# Minibinder variants against Arabidopsis HCS1

The target is chloroplastic biotin--protein ligase 1 (HCS1) from Arabidopsis thaliana.

Target sequence: AMESDASCSLVLCGKSSVETEVAKGLKNKNSLKLPDNTKVSLILESEAKNLVKDDDNSFNLSLFMNSIITHRFGRFLIWSPRLSSTHDVVSHNFSELPVGSVCVTDIQFKGRGRTKNVWESPKGCLMYSFTLEMEDGRVVPLIQYVVSLAVTEAVKDVCDKKGLPYIDVKIKWPNDLYVNGLKVGGILCTSTYRSKKFNVSVGVGLNVDNGQPTTCLNAVLKGMAPESNLLKREEILGAFFHKFEKFFDLFMDQGFKSLEELYYRTWLHSEQRVIVEDKVEDQVVQNVVTIQGLTSSGYLLAVGDDNQMYELHPDGNSFDFFKGLVRRKI

Starting binder sequence: SPEELADQIRELADQLRELVDEFQRAVENGDMDRARELLLEIFELAWRILDLARELLSALGDPEARELLRIAYELMDLAYDFDRAIRQGDLDRAQEILQDMRELADRLLELVQELRERS

Co-folded model of the target and the binder:
């Protein structure tokens, strides 16, 4: 059995006095918990001077909160310099946190069964998770596309406002983000149904300033404009919540159709021809199809050369965009 | 090409002016089904204009292309405000926003003409 001796400090930060009082209440009751019996220490931002100070690469809580003008999302922040999962923080504590709360970390680990060999992500990645509620389960799967749009538009918005070159972030269905053929991010949405509502937790990872062998946004920017100011994780996250709140309101009011045109201009797959591989018993069957878009339920819609329609599901397929191969999972 | 992008923006700005006029008539006639359809068309045009303005700025990098981008952002902000006004039943505010959209469409047409005359 794994012996957990880990402890974790979570810094709580509110945009206004309302959120600050929530933070105080959570701290006084010590009411947040993590899986695997990790010991949690809750710290108010006002008390966290020593945790937040030490280098230029730590997430700047004040810079982020000063940028927030949203009414719901991003107004309550949870930060830790190191976490196993920002998603676990918001999903396990969904009912204790204001809806729209965000958890951010500088370094995210996979800790299960490998405590001595925990692989560390480099600093510079924007790693965050936040919550929302929805009532209509039929459209819950579409939220990941709304989030994808908000990330891509947030990057463009920050570049535009800072006078930086255009970075063309593209969406690879269903939940990956790419620049120049290289992955720069991913999105994870999970939900539970409770009290006639879907509790949705959204996790996002975006390579802003990390030095990994894959690319990041600042590496692309340096290639285009070597003397330009660089992107900061805080600016992108602030812009994300501004865009997401507007897109989410539009999505809830008018449906995904209201965002559909923008989505198809941002994704990689317009009219892509791919080979769909099926395993029927012991045989591999290949069909050539042309990607048309999304169904109303958010699945991939394609048409074969024989004009037959194909509906491809995220959980039932793997998709290799660069080889043009969709492989059904058994 | 920059010239093709500018021509596309001109076409979309003309369409926006037509949509604003059509929306006013739909609201005056109480045809709210049509008004909802027009709202979606306005969003689609605004996003297309914004995207084209981004491409044009990337190609030219000059102050006129920058101003087109700024106007496209303002148009998007107005489109979101328009949706909010309709949801709240604030038709006086919605009509003010439509007038602002028309003024932005006129400004877009003026800038595109200036860009075309310089080429």
């Amino acid at each position: 059995a794994m012996e957990s001796d880990a402890s974790c400090s979570l810094v709580l930060c509110g945009k206004s006095s309302v959120e600050t009082e929530v933070a105080k209440g959570l701290k006084n009751k010590n009411s947040l918990k993590l899986p695997d019996n990790t010991k949690v220490s809750l710290i108010l931002e006002s008390e966290a001077k020593n945790l937040v100070k030490d280098d230029d690469n730590s997430f700047n809580l004040s810079l982020f909160m000063n940028s927030i003008i949203t009414h719901r999302f991003g107004r309550f922040l949870i930060w830790s310099p190191r976490l196993s999962s920002t998603h676990d923080v918001v999903s396990h504590n969904f009912s204790e946190l204001p809806v729209g709360s965000v958890c951010v970390t500088d370094i995210q680990f996979k800790g299960r069964g490998r405590t001595k060999n925990v692989w560390e992500s480099p600093k510079g990645c924007l790693m965050y998770s936040f919550t929302l509620e929805m009532e209509d389960g039929r459209v819950v799967p579409l939220i990941q596309y709304v989030v994808s749009l908000a990330v891509t538009e947030a990057v463009k918005d920050v570049c535009d406002k800072k006078g930086l070159p255009y970075i063309d972030v593209k969406i690879k269905w269903p939940n990956d983000l790419y620049v120049n053929g290289l992955k720069v991010g991913g999105i994870l949405c999970t939900s539970t149904y409770r009290s006639k509502k879907f509790n949705v937790s959204v996790g996002v990872g975006l390579n802003v300033d990390n030095g990994q062998p894959t690319t990041c946004l600042n590496a692309v920017l340096k290639g285009m404009a070597p003397e330009s100011n660089l992107l900061k994780r805080e600016e992108i996250l602030g812009a994300f919540f501004h865009k997401f709140e507007k897109f989410f309101d539009l999505f809830m009011d008018q449906g995904f159709k209201s965002l559909e045109e923008l989505y198809y201009r941002t994704w990689l797959h317009s009219e892509q021809r791919v080979i769909v591989e099926d395993k029927v018993e012991d045989q591999v069957v290949q069909n050539v199809v042309t990607i048309q878009g999304l169904t109303s339920s958010g699945y991939l819609l394609a048409v074969g050369d024989d004009n037959q329609m194909y509906e491809l599901h995220p959980d039932g397929n793997s998709f290799d965009f660069f080889k043009g191969l969709v492989r059904r999972k058994i | 090409s920059p010239e093709e992008l500018a021509d596309q923006i001109r076409e979309l700005a003309d369409q926006l002016r037509e949509l604003v006029d059509e929306f006013q008539r739909a609201v005056e006639n109480g045809d709210m089904d049509r008004a909802r359809e027009l709202l979606l068309e306005i969003f689609e045009l605004a996003w297309r204009i914004l995207d084209l303005a981004r491409e044009l700025l990337s190609a030219l990098g000059d102050p006129e292309a920058r101003e087109l981008l700024r106007i496209a952002y303002e148009l998007m902000d107005l489109a979101y405000d328009f949706d909010r006004a309709i949801r709240q039943g604030d038709l006086d505010r919605a009509q003010e926003i439509l007038q602002d959209m028309r003024e932005l469409a006129d400004r877009l047409l003026e800038l595109v003409q200036e860009l075309r005359e310089r080429s």

All structures and binding effects described here are predicted by computation, not measured at the bench.

1. The starting design is the first baseline, and the replacement is R54N in binder helix 2. R54 forms salt bridges with target E153 and D160 and lies against Y166 and the like-charged K156. The variant underperforms badly in silico. It has no reliable bound pose, probably because short, neutral asparagine cannot bridge the acidic residues.

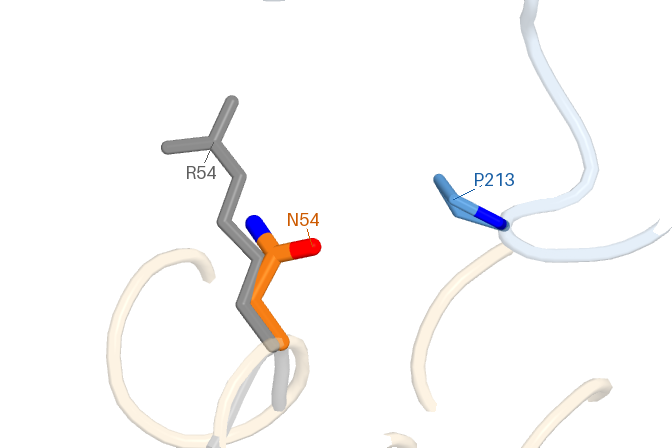
R54N near target P213, with the old binder overlaid on the new pose (old side chain gray, new one orange, target residues blue). Here and below, any dashes link polar atoms that lie close in one sampled model; the description keeps to bonds found in a majority of the models.

2. S58D changes a helix 2 serine that only grazes target Y166. The result is expected to be a much weaker binder. No dependable pose emerges, perhaps because the acidic patch around target D160 repels the added carboxylate.

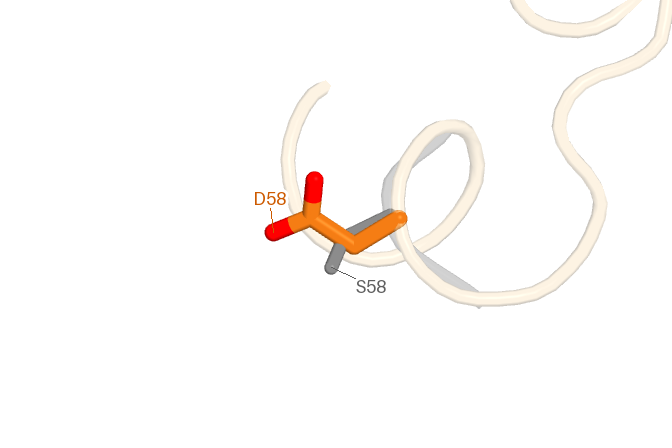
S58D, with the old binder overlaid on the new pose and no target residue close enough to draw.

3. S58Y puts an aromatic ring in place of the same serine beside target Y166. Predicted affinity is about unchanged, and the baseline stands. The tyrosine rests against target P165, Y166 and M224, while binder R54 loses its contact with Y166, so the gain and loss may cancel.

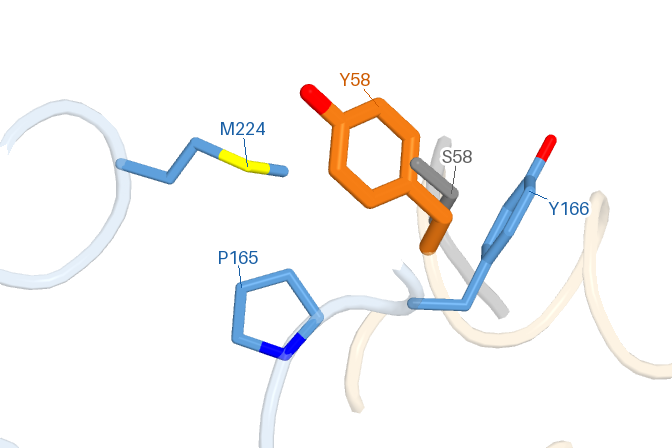
S58Y with target P165, Y166 and M224.

4. S58R gives that lightly engaged position a long, positive side chain. It outperforms the baseline in silico and is carried forward. The arginine lies against target Y166 and hydrogen-bonds to it, although binder R54 again loses that contact. Set beside aspartate and tyrosine, this suggests that the hydrogen bond or the charge matters more than bulk.

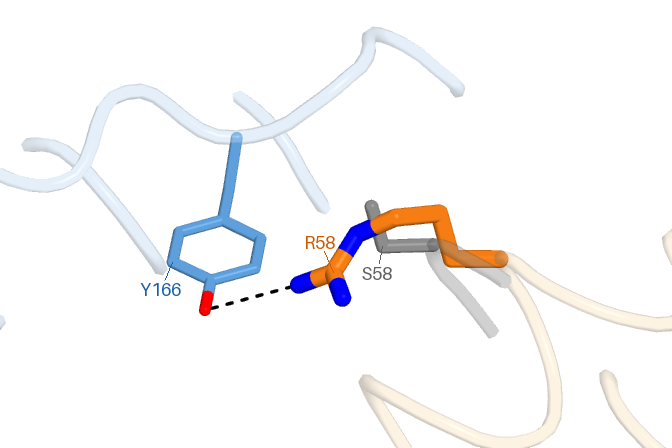
S58R with target Y166.

5. R36H replaces a helix 2 arginine that hydrogen-bonds to target Q254. The variant is level with the baseline in silico and is not kept. Histidine only brushes Q254, so the bond may be dispensable, or offset by new contacts from binder W47 and R48.

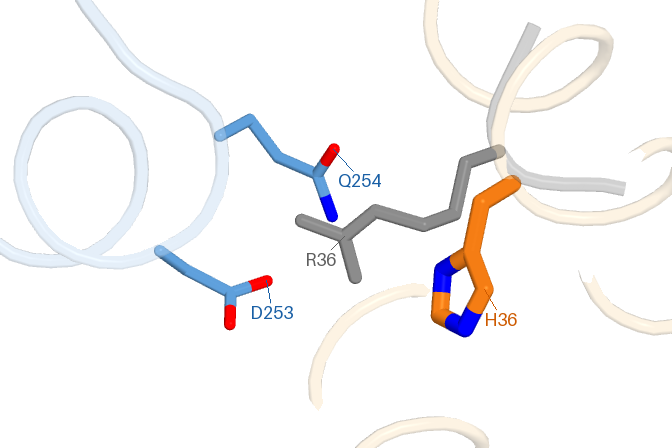
R36H with target D253 and Q254.

6. Y80E and D83Y come together in helix 3. Y80 sits against target K246 and F247, while D83 hydrogen-bonds to target Q254 near the like-charged D253. The pair is expected to reduce affinity and is dropped. E80 forms salt bridges with target K243 and K246 but loses F247, and Y83 contacts target L250 and D249, bonding to the latter's backbone. Lost aromatic packing could be the cost, but other contacts shift too, and this trial does not separate the replacements.

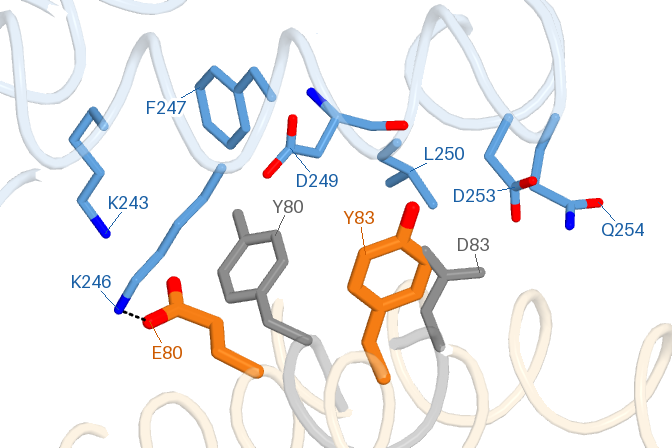
Y80E and D83Y with target K243, K246, F247, D249, L250, D253 and Q254.

7. R87N shortens a helix 3 residue that leans on target D253. Little change in affinity is expected, so R87 stays. Asparagine still touches D253, which suggests that this contact does not need a positive charge.

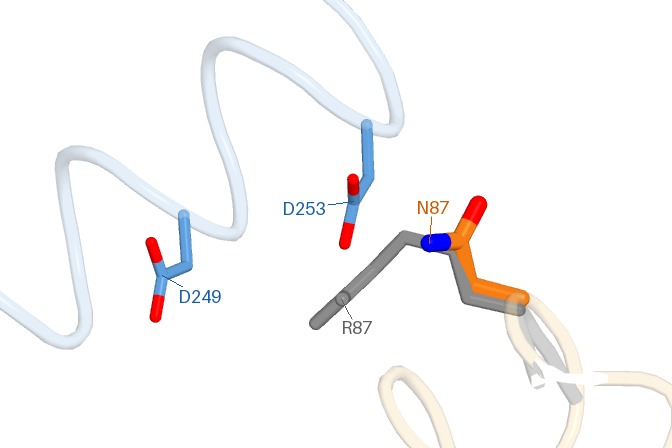
R87N with target D249 and D253.

8. E44R in helix 2 is paired with Y80F in helix 3. E44 lies against the like-charged target E261, and Y80 against target K246 and F247. The pair slightly outperforms in silico, and both replacements enter the baseline. R44 keeps the E261 contact, while F80 reaches target L250 as well as tyrosine's partners. Relief of repulsion and better nonpolar packing are both plausible, and neither replacement can be credited alone.

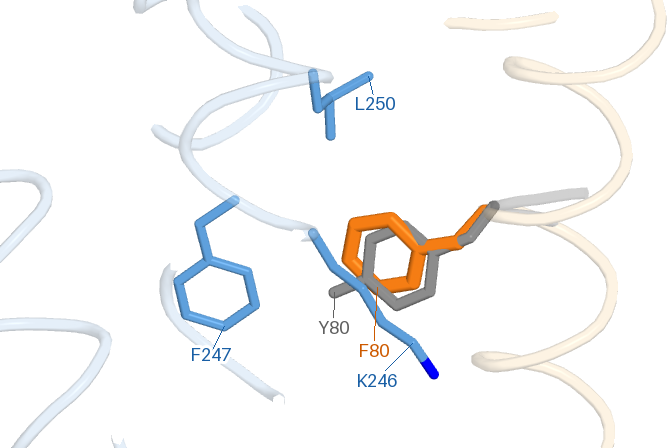
Y80F with target K246, F247 and L250.

9. D83Y now appears alone, replacing an aspartate that touches target L250 near the acidic D253. The variant is expected to bind about as well as the baseline and is set aside. Tyrosine contacts L250 and hydrogen-bonds to D253, but binder F80 loses L250, possibly offsetting the gain. This points toward Y80E as the liability in trial 6, though the baselines differ.

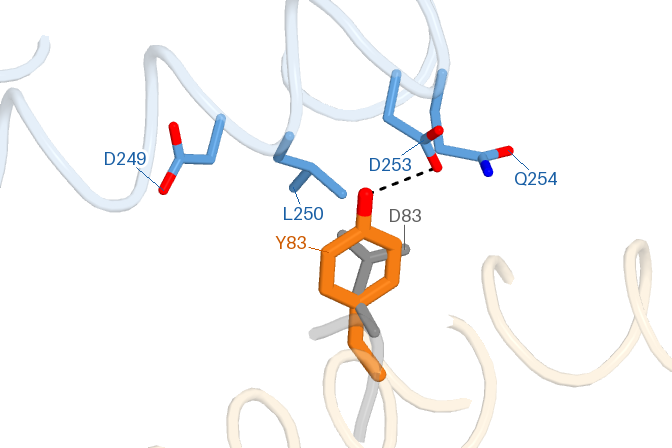
D83Y with target D249, L250, D253 and Q254.

10. R54K exchanges one positive residue for another where the binder forms salt bridges with target E153 and D160. A large loss of affinity is expected. As with asparagine, no trustworthy pose is found. Charge alone appears insufficient: arginine's broad guanidinium group can probably span carboxylates that lysine's single amine cannot.

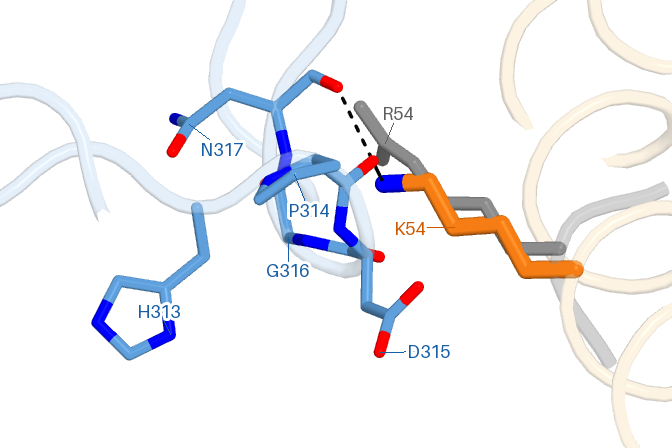
R54K, with the old binder overlaid on the new pose near target H313, P314, D315, G316 and N317.

11. D83M places a flexible, nonpolar side chain where aspartate meets target L250 close to D253. It outperforms by a wide margin in silico and becomes the baseline. Methionine nestles against target D249, L250 and D253. Tyrosine also removes the negative charge without a net benefit, so the advantage probably includes fit: methionine covers this surface while leaving binder F80 on L250.

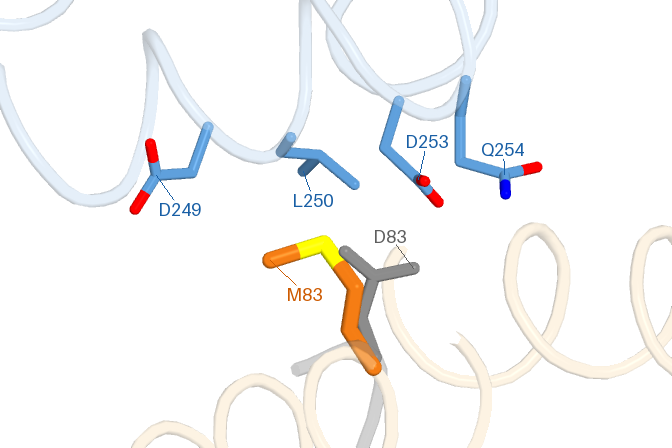
D83M with target D249, L250, D253 and Q254.

12. F80Q substitutes a polar amide for the ring resting on target K246, F247 and L250. This is expected to be a far weaker binder, and F80 is retained. Glutamine touches K246 and bonds to its backbone but gives up F247 and L250. Consistent with trial 6, a polar interaction seems a poor trade for hydrophobic packing here.

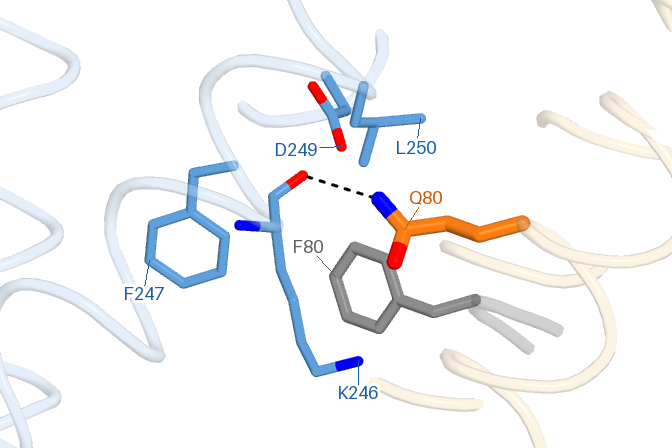
F80Q with target K246, F247, D249 and L250.

13. E55R reverses the charge of a helix 2 residue that just skims target Y166. In silico it roughly matches the baseline, which remains in place. Arginine makes no persistent target contact, which likely explains why the charge matters little.

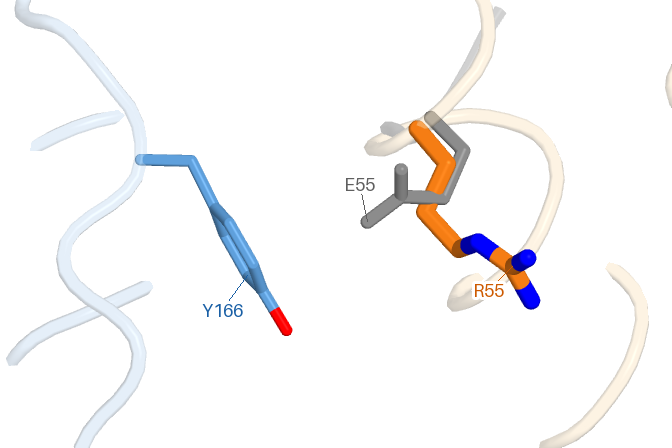
E55R with target Y166.

14. E55F puts a hydrophobic ring in place of that glutamate at the edge of target Y166. The variant underperforms in silico and is not kept. Phenylalanine settles on Y166, while binder R54 loses Y166 and binder W47 loses target F247 but gains other contacts. Disturbance of these neighbors may contribute, but R54 loses the same contact in trials 3 and 4 without a net penalty, so the cause is uncertain.

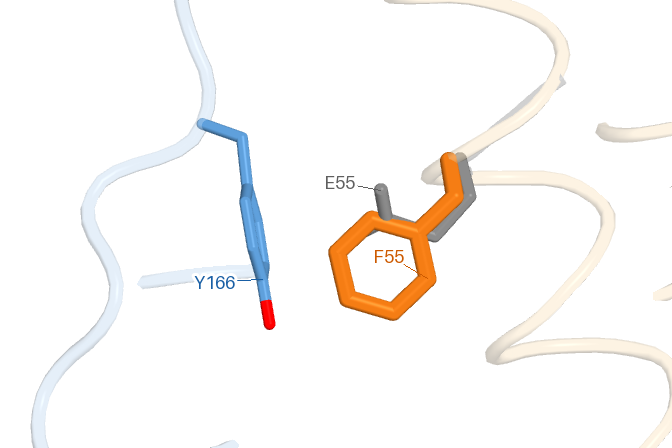
E55F with target Y166.

The best design overall is that of trial 11, carrying E44R, S58R, Y80F and D83M. It is expected to be a much stronger binder than the start, and its interface is modelled with confidence.

Final binder sequence: SPEELADQIRELADQLRELVDEFQRAVENGDMDRARELLLEIFRLAWRILDLARELLRALGDPEARELLRIAYELMDLAFDFMRAIRQGDLDRAQEILQDMRELADRLLELVQELRERS

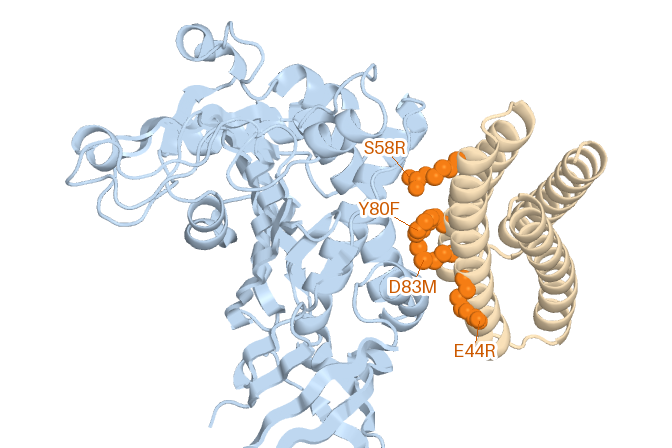
The final complex, with the target pale blue, the binder pale orange and the side chains that differ from the start as orange spheres.

The predictions favor a binder that serves both an acidic and a hydrophobic patch on HCS1. At the acidic patch, they call for arginine at binder position 54, which bridges target E153, D157 and D160 in the final model, and for arginine at 58 against target Y166. At the hydrophobic patch, they favor an aromatic ring at binder position 80 over target F247 and L250, with methionine at 83 beside it. Arginine at binder position 44 pairs with target E261, though its slight predicted benefit is seen only together with Y80F.

Binder L39, L40, F43 and W47 add packing, while L69 and Y73 meet the acidic patch; their roles rest on the modelled structure alone. Binder positions 36 and 87 tolerate the replacements tried, and 55 accepts either charge. The predictions argue against replacing binder R54, even with lysine, and against aspartate at 58, phenylalanine at 55, and glutamine or probably glutamate at 80.